# Mutating a nanobody against Lmo1110

The surface this nanobody covers on Lmo1110, a protein from the Terrabacteria group, is a stretch of β-strands and their adjoining loops, where isoleucines and aromatic rings lie among acidic side chains. The target sequence may represent a single domain.

Target: MSGLTAELYELGFNCGIELEIYIQDTGIYTSLIIEGFRKGVDEPYQYDFYKQTFYPHYPNKVTVYGEHLRPSQLIERVERYFINRKKYMSERRNNT

Starting nanobody: QVQLVESGGGLAQAGGSLRLSCAASGRTSSLFAVAWFRQPPGKEREFVAAGRWNLSSTYYADSVKGRFTISRDNAKNTVYLQMNSLKPEDTAVYYCAAEGISRRRLSGEYEYWGQGTQVTVSS

Structure prediction before any mutation:
């Protein structure tokens, strides 16, 4: 298990393909996706972080949270996502 | 990089049952959603059923609700459509379709399609 894979596991992501695909199912319709790529074997991996939502009649909607992130930037962005989500969920409960 | 192959079509009597199979191969860990469509004779292709690749959610066209069930064998990467209480209007070529995880592909149509399998229901 790579260091990145271990860090993403601790943030709730399962590895689909090592260093290329990490998935967290966040609901019956939604997943958080981390997708990695590199241009060559000597190039560093870069990552996109987004939410993909299943719609009943058609494939899904995508909301992008970050793109072309290096591993440390990716982890920071994912951590910020969860902080902001917790704040959003708390504010919704207080306002309803 | 994903191939889908349908099987299990054939002839059935009204009220009968068939089970369609859709075998997925290739980079199946990259799949997000799966669906069944059908094209009745002389008509446009229409939606039948869909689900998350993990089947955490499923959805059915009103015309097949309660009669058709989508399921999956995780060990074989095979999706099924169990079709019960078949009617002559279920006669169609049935297609399996799938969409992968990718920010570059937006909703609109499925990315991968099988060749289709014929289902014929006689009255």
């Amino acid at each position: 298990m790579s260091g990145l894979t271990a860090e993403l596991y601790e943030l709730g992501f399962n590895c689909g393909i090592e260093l290329e695909i990490y998935i967290q199912d966040t609901g019956i319709y939604t997943s958080l996706i981390i997708e990695g790529f590199r241009k060559g074997v000597d190039e560093p991996y870069q990552y996109d972080f987004y939410k993909q939502t299943f719609y009943p009649h058609y494939p899904n909607k995508v909301t992008v949270y970050g793109e072309h992130l290096r591993p440390s930037q990716l982890i920071e962005r994912v951590e910020r996502y969860f902080i902001n989500r917790k704040k959003y969920m708390s504010e919704r409960r207080n306002n309803t | 990089q994903v191939q889908l192959v349908e099987s299990g079509g054939g002839l059935a009597q009204a009220g009968g049952s068939l089970r369609l199979s859709c075998a997925a191969s290739g980079r199946t860990s990259s799949l997000f959603a799966v669906a069944w469509f059908r094209q009745p004779p002389g008509k446009e292709r229409e939606f039948v059923a869909a689900g998350r690749w993990n089947l955490s959610s499923t959805y059915y066209a009103d015309s097949v609700k309660g009669r058709f069930t989508i399921s999956r064998d995780n060990a074989k990467n095979t999706v099924y459509l169990q079709m019960n209480s078949l009617k002559p209007e279920d006669t169609a070529v049935y297609y399996c379709a799938a969409e992968g995880i990718s920010r570059r592909r937006l909703s609109g149509e499925y990315e991968y399609w099988g060749q289709g399998t014929q289902v014929t229901v006689s009255s």

Residues are numbered sequentially along each chain, not by an antibody scheme. All structures and effects on binding are computed, judged by how a prediction model rates the interface, and none is measured.

At the start, the binder's CDR1 lies against target I17 and F54, CDR2 meets target D25 and the loop at I28, and CDR3 reaches across the strands to target D48 and E67. Mutations are always in the binder, and each variant is built on and compared with the template, the best design so far.

1. L55G + E111D is predicted to improve binding. Neither position, in CDR2 and CDR3 respectively, touches the target steadily before or after, although binder E99 now packs against target N60. Glycine may let CDR2 turn more easily, but the contacts offer little explanation. This variant becomes the template.

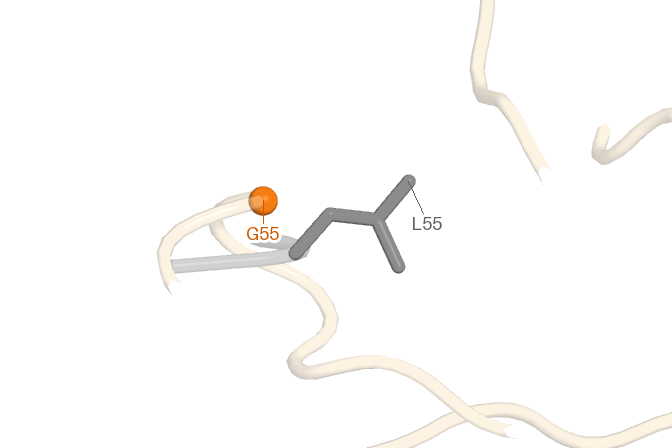
L55G, with no target residue near enough to draw; close-ups show old side chains in gray, new ones in orange and target residues in blue. Dashes in these pictures mark polar contacts in a single prediction; some don't hold up in repeat predictions, and the text doesn't count them.

2. S30V + F32V gives a large predicted loss, and the model cannot place the binder with confidence. In the template's CDR1, S30 only grazes target I17, while F32 rests against target Q52, T53, F54 and N60. Valine probably cannot fill the space of that ring, though the two mutations are not separated.

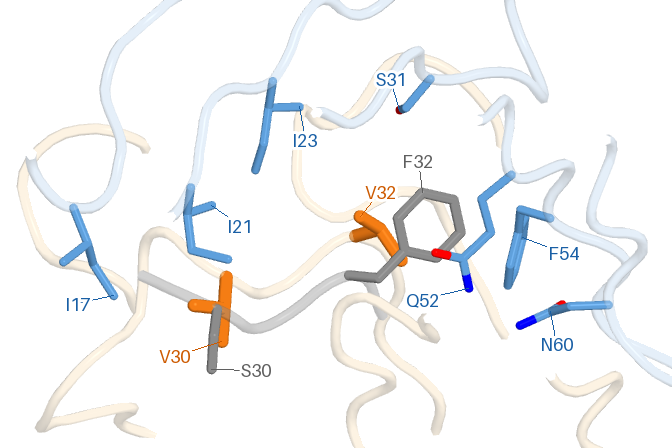
F32V and S30V, with target I17, Q52, F54 and N60.

3. F32R + R103N is far inferior by the score and has no reliable pose. A flexible, charged side chain replaces the F32 ring, and CDR3 gives up the arginine that forms salt bridges with target D48 and E67. Asparagine is too short and lacks the charge to do the same job. Either change could be costly.

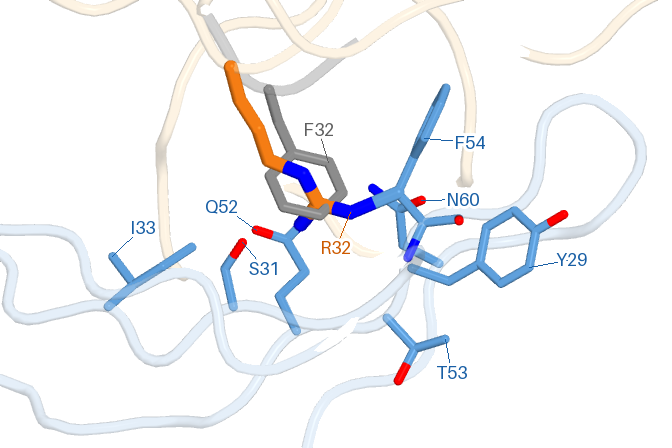
F32R, with target Q52, T53, F54 and N60.

4. F32V + R52K + N54T + E99D is predicted to impair binding severely, leaving the pose uncertain. In the template's CDR2, R52 pairs with target D25 and hydrogen-bonds to target S31, while N54 also bonds to that aspartate. Lysine keeps the charge but lacks arginine's flat, branched tip. The F32 ring goes too, and E99D shortens a side chain that reaches target N60, so even the conservative swaps come with other suspects.

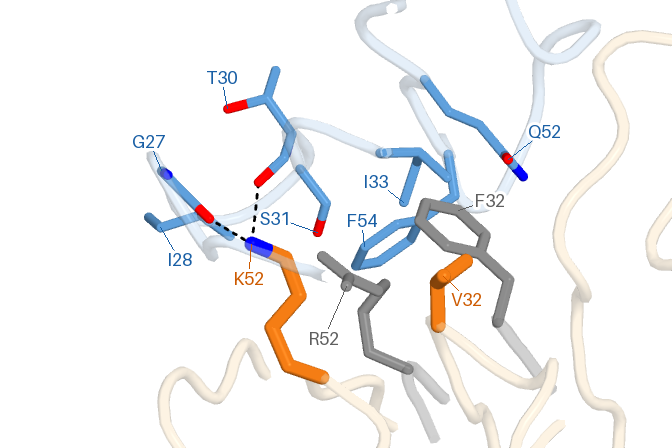
R52K and F32V, with target S31, Q52 and F54.

5. S29D + F32I + S57T + I101D brings a steep predicted loss, with no dependable placement. I101 in CDR3 normally nestles among target I21, I23 and I33, a greasy patch that should be a poor home for aspartate. The variant also removes the F32 ring and alters the serines that bond to the target backbone at G16 and I28.

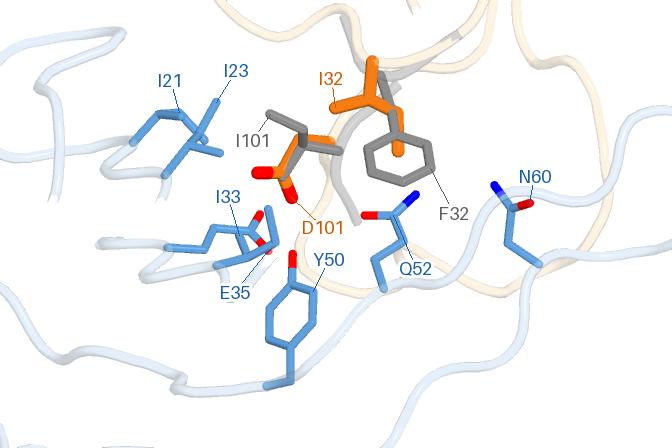
F32I and I101D laid onto the template's pose, with target I21, I23, I33 and Q52.

6. A50M + G108W is much inferior by the score, and no convincing complex emerges. A50 in CDR2 skims target F54 and P56, and G108 in CDR3 skims target P59. Such light contact need not mean spare room, and the bulkier replacements may crowd this target loop.

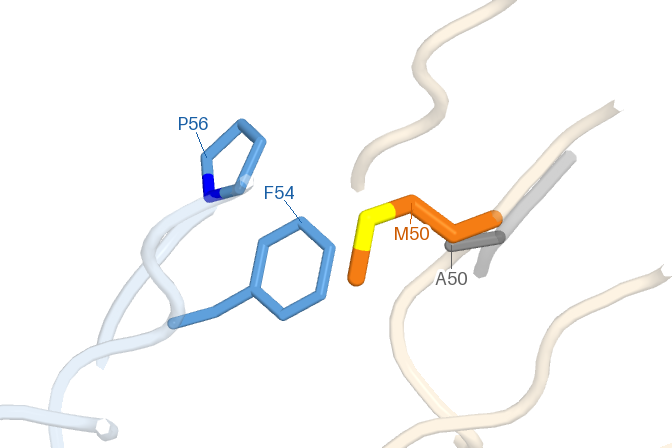
A50M, with target F54 and P56.

7. L31I + S102A + R105S + L106I is predicted to improve binding greatly. In CDR3, I106 gains a backbone hydrogen bond to target N60, and S105 packs against that residue as the arginine did. Position 102 keeps its backbone bond to target Y50 but loses the one to Q52, while position 31 in CDR1 still has no steady contact.

Elsewhere, binder A50, S57 and E99 gain packing against target P56, F54 and P59 respectively, though E99 loses a hydrogen bond to target N60. A snugger fit around this loop may explain the result, but no single mutation can be credited. All four pass into the new template.

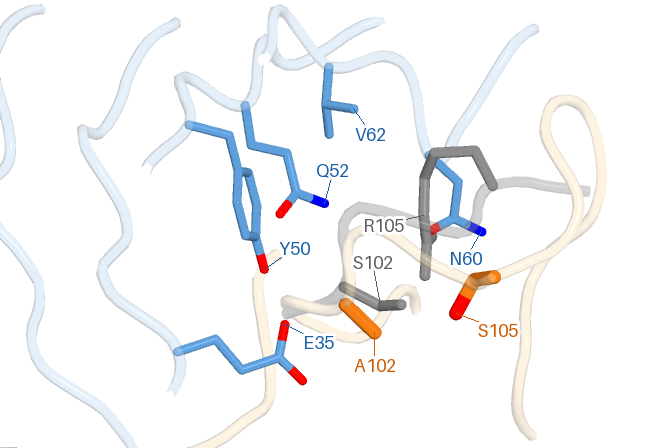
S102A and R105S, with target Y50, Q52 and N60.

8. F32M + S56M + G108I + Y110L comes out as a heavy predicted loss, without a trustworthy pose. In this template, G108 makes a backbone-to-backbone hydrogen bond with target P59, and nearby Y110 lies against target P56 and P59 while bonding to the P56 backbone. Leucine offers neither a ring nor a hydroxyl. The methionines displace the F32 ring and the S56 hydroxyl that bonds to the backbone of target I28.

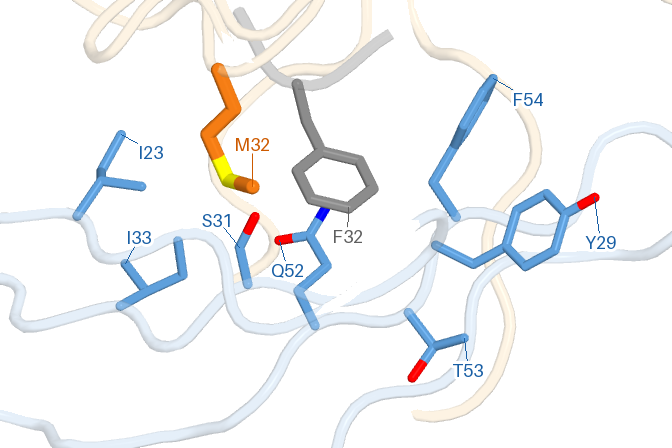
F32M, with target Q52, T53 and F54.

9. S57A + Y110G is predicted to impair binding sharply. A57 in CDR2 still touches target Y29 and F54 but loses I28, and G110 has none of the tyrosine's contacts. Binder E99 also loses its hold on target Q52 and P59, and binder R103 stops packing against target D48. The tyrosine may brace CDR3 as a whole, although S57A could share the cost.

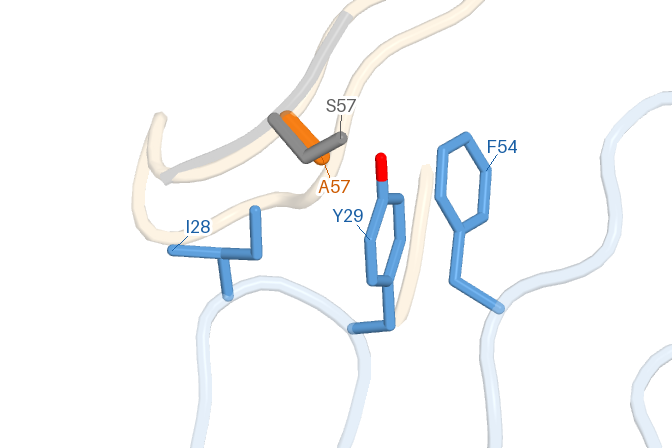
S57A, with target I28, Y29 and F54.

10. S56K + E99L is far inferior by the score. K56 gains a salt bridge with target D25 but gives up serine's bond to the backbone of target I28. L99 packs against target F54 and N60, yet cannot reproduce glutamate's hydrogen bonds to target Q52 and the N60 backbone. Neighbors shift as well, with binder F32 losing target T53. The new charge pair and packing apparently do not make up for the lost polar contacts.

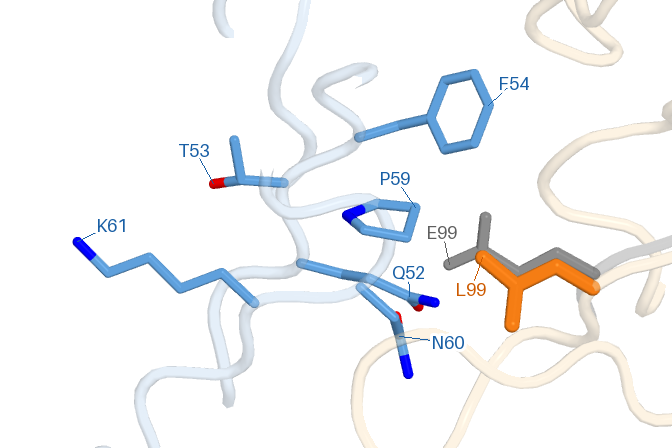
E99L, with target Q52, F54, P59 and N60.

11. G51D + I101V + I106V + Y110L yields a major predicted loss and no settled pose. G51 in CDR2 just brushes target F54, so aspartate may bring charge into a tight space. In CDR3, valine trims both the side chain on the target's isoleucine patch and the residue bonded to target N60, while Y110 again loses its ring.

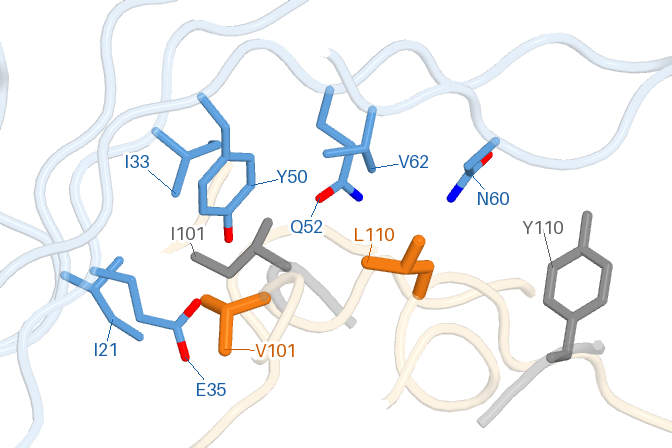
I101V and Y110L, with target I21, I33 and N60.

12. S29Y + A50I + G51R + S57M is predicted to impair binding badly, and the binder's position becomes unclear. Every mutation enlarges a small residue: S29 beside target G16 and I17, and the three CDR2 residues around target F54. Crowding is a plausible cause.

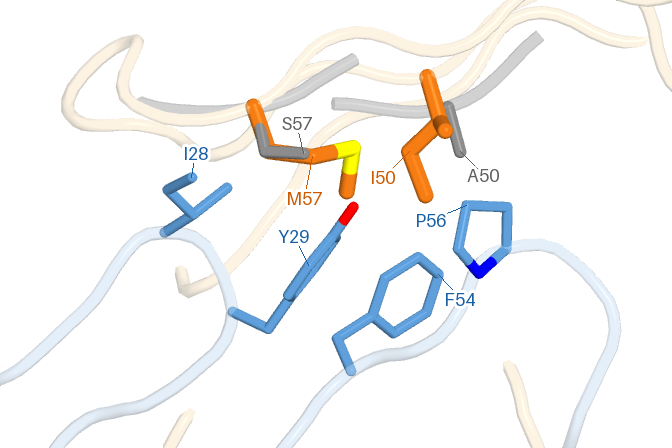
S57M and A50I, with target I28, Y29, F54 and P56.

13. R52L + N54D + A102V + G108I is greatly inferior by the score, with no credible pose. Target D25 loses its arginine partner and is offered another negative charge in place of a hydrogen-bond donor. Branched side chains at binder 102 and 108 may also disturb the backbone bonds to target Y50 and P59.

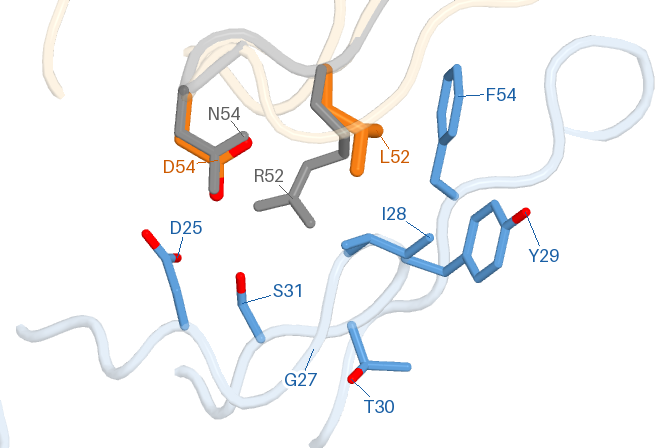
R52L and N54D laid onto the template's pose, with target D25, S31 and F54.

14. G51D + N54M is a large predicted loss, and the model finds no firm placement. Methionine cannot replace the hydrogen bond from binder N54 to target D25. The new aspartate, meanwhile, adds bulk and charge beside target F54, near an already acidic spot.

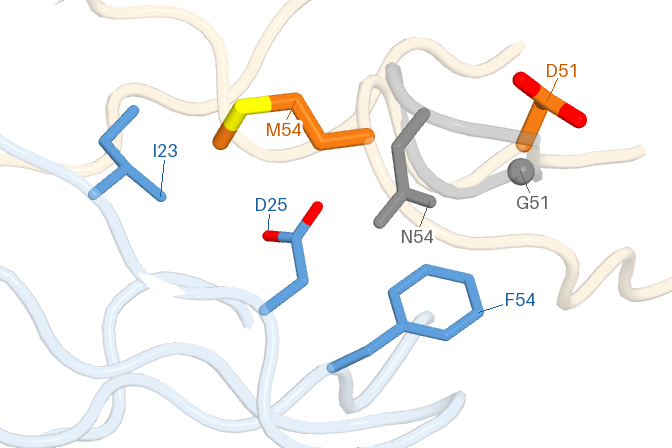
N54M and G51D laid onto the template's pose, with target I23, D25 and F54.

15. S29N + A102S is predicted to improve binding. Like serine, N29 bonds to the backbone of target G16 and packs against G16 and I17. The restored S102 keeps the backbone bond to target Y50, while binder I106 loses its bond to target N60. These contacts do not account for the gain. Both mutations join the template.

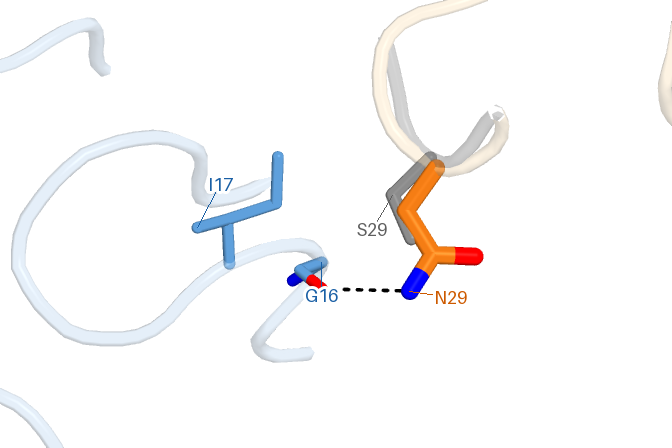
S29N, with target G16 and I17.

16. N54G + S56G + I101L + I106L is much inferior by the score. L101 still packs against target I21, I23 and I33, but the glycines lose their bonds to target D25 and I28, although binder S57 picks up the latter. L106 has no steady contact, and binder R103 and G108 lose backbone bonds to target E35 and P59. Both CDR2 and CDR3 seem to loosen.

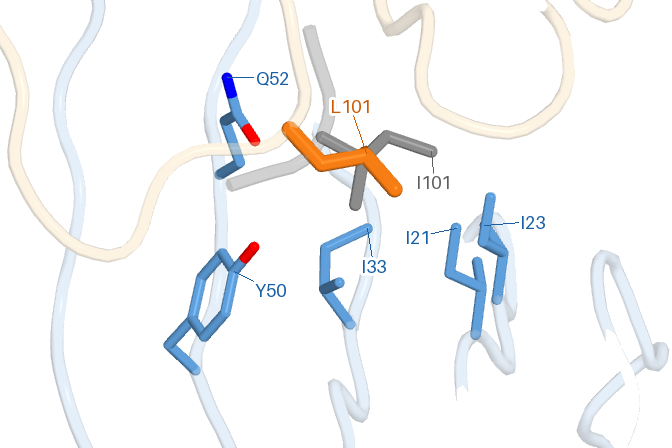
I101L, with target I21, I23 and I33.

The best design is variant 15, which carries S29N + L31I + L55G + R105S + L106I + E111D. It is far superior to the start by the score, and its predicted interface is confident.

Final nanobody: QVQLVESGGGLAQAGGSLRLSCAASGRTNSIFAVAWFRQPPGKEREFVAAGRWNGSSTYYADSVKGRFTISRDNAKNTVYLQMNSLKPEDTAVYYCAAEGISRRSISGEYDYWGQGTQVTVSS

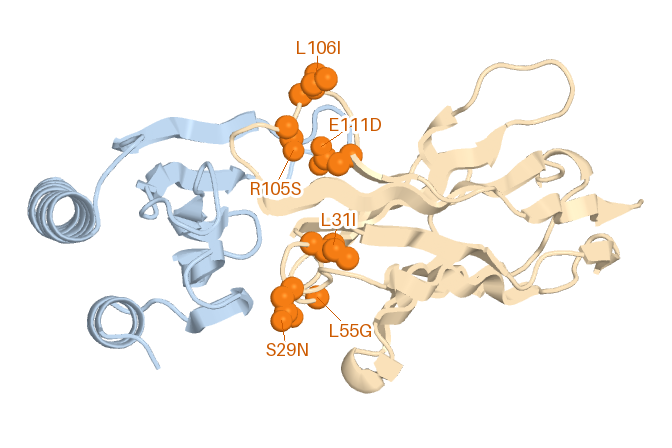
The final complex, with the target in pale blue, the binder in pale orange and side chains that differ from the start as orange spheres.

What does this target want? Every variant changes several positions, so the preferences are inferences. The predictions favor aromatic rings at binder 32, against target Q52 to F54, and at binder 110, against target P56 and P59. They favor a hydrophobic side chain such as I101 on the patch of target I21, I23 and I33.

On the polar side, the favored designs keep binder R52 and N54 at target D25, S56 at the backbone of target I28, and E99 at target Q52 and N60. In the final model, binder R103 and R104 meet the acidic group of target E35, D48 and E67, and binder R27 pairs with target E20.

The predictions argue against adding bulk at binder 50, 51 and 108, bringing negative charge toward target D25 or the isoleucine patch, and stripping away these rings or hydrogen bonds. The predicted gains come with changes around the main contacts that leave those side chains in place.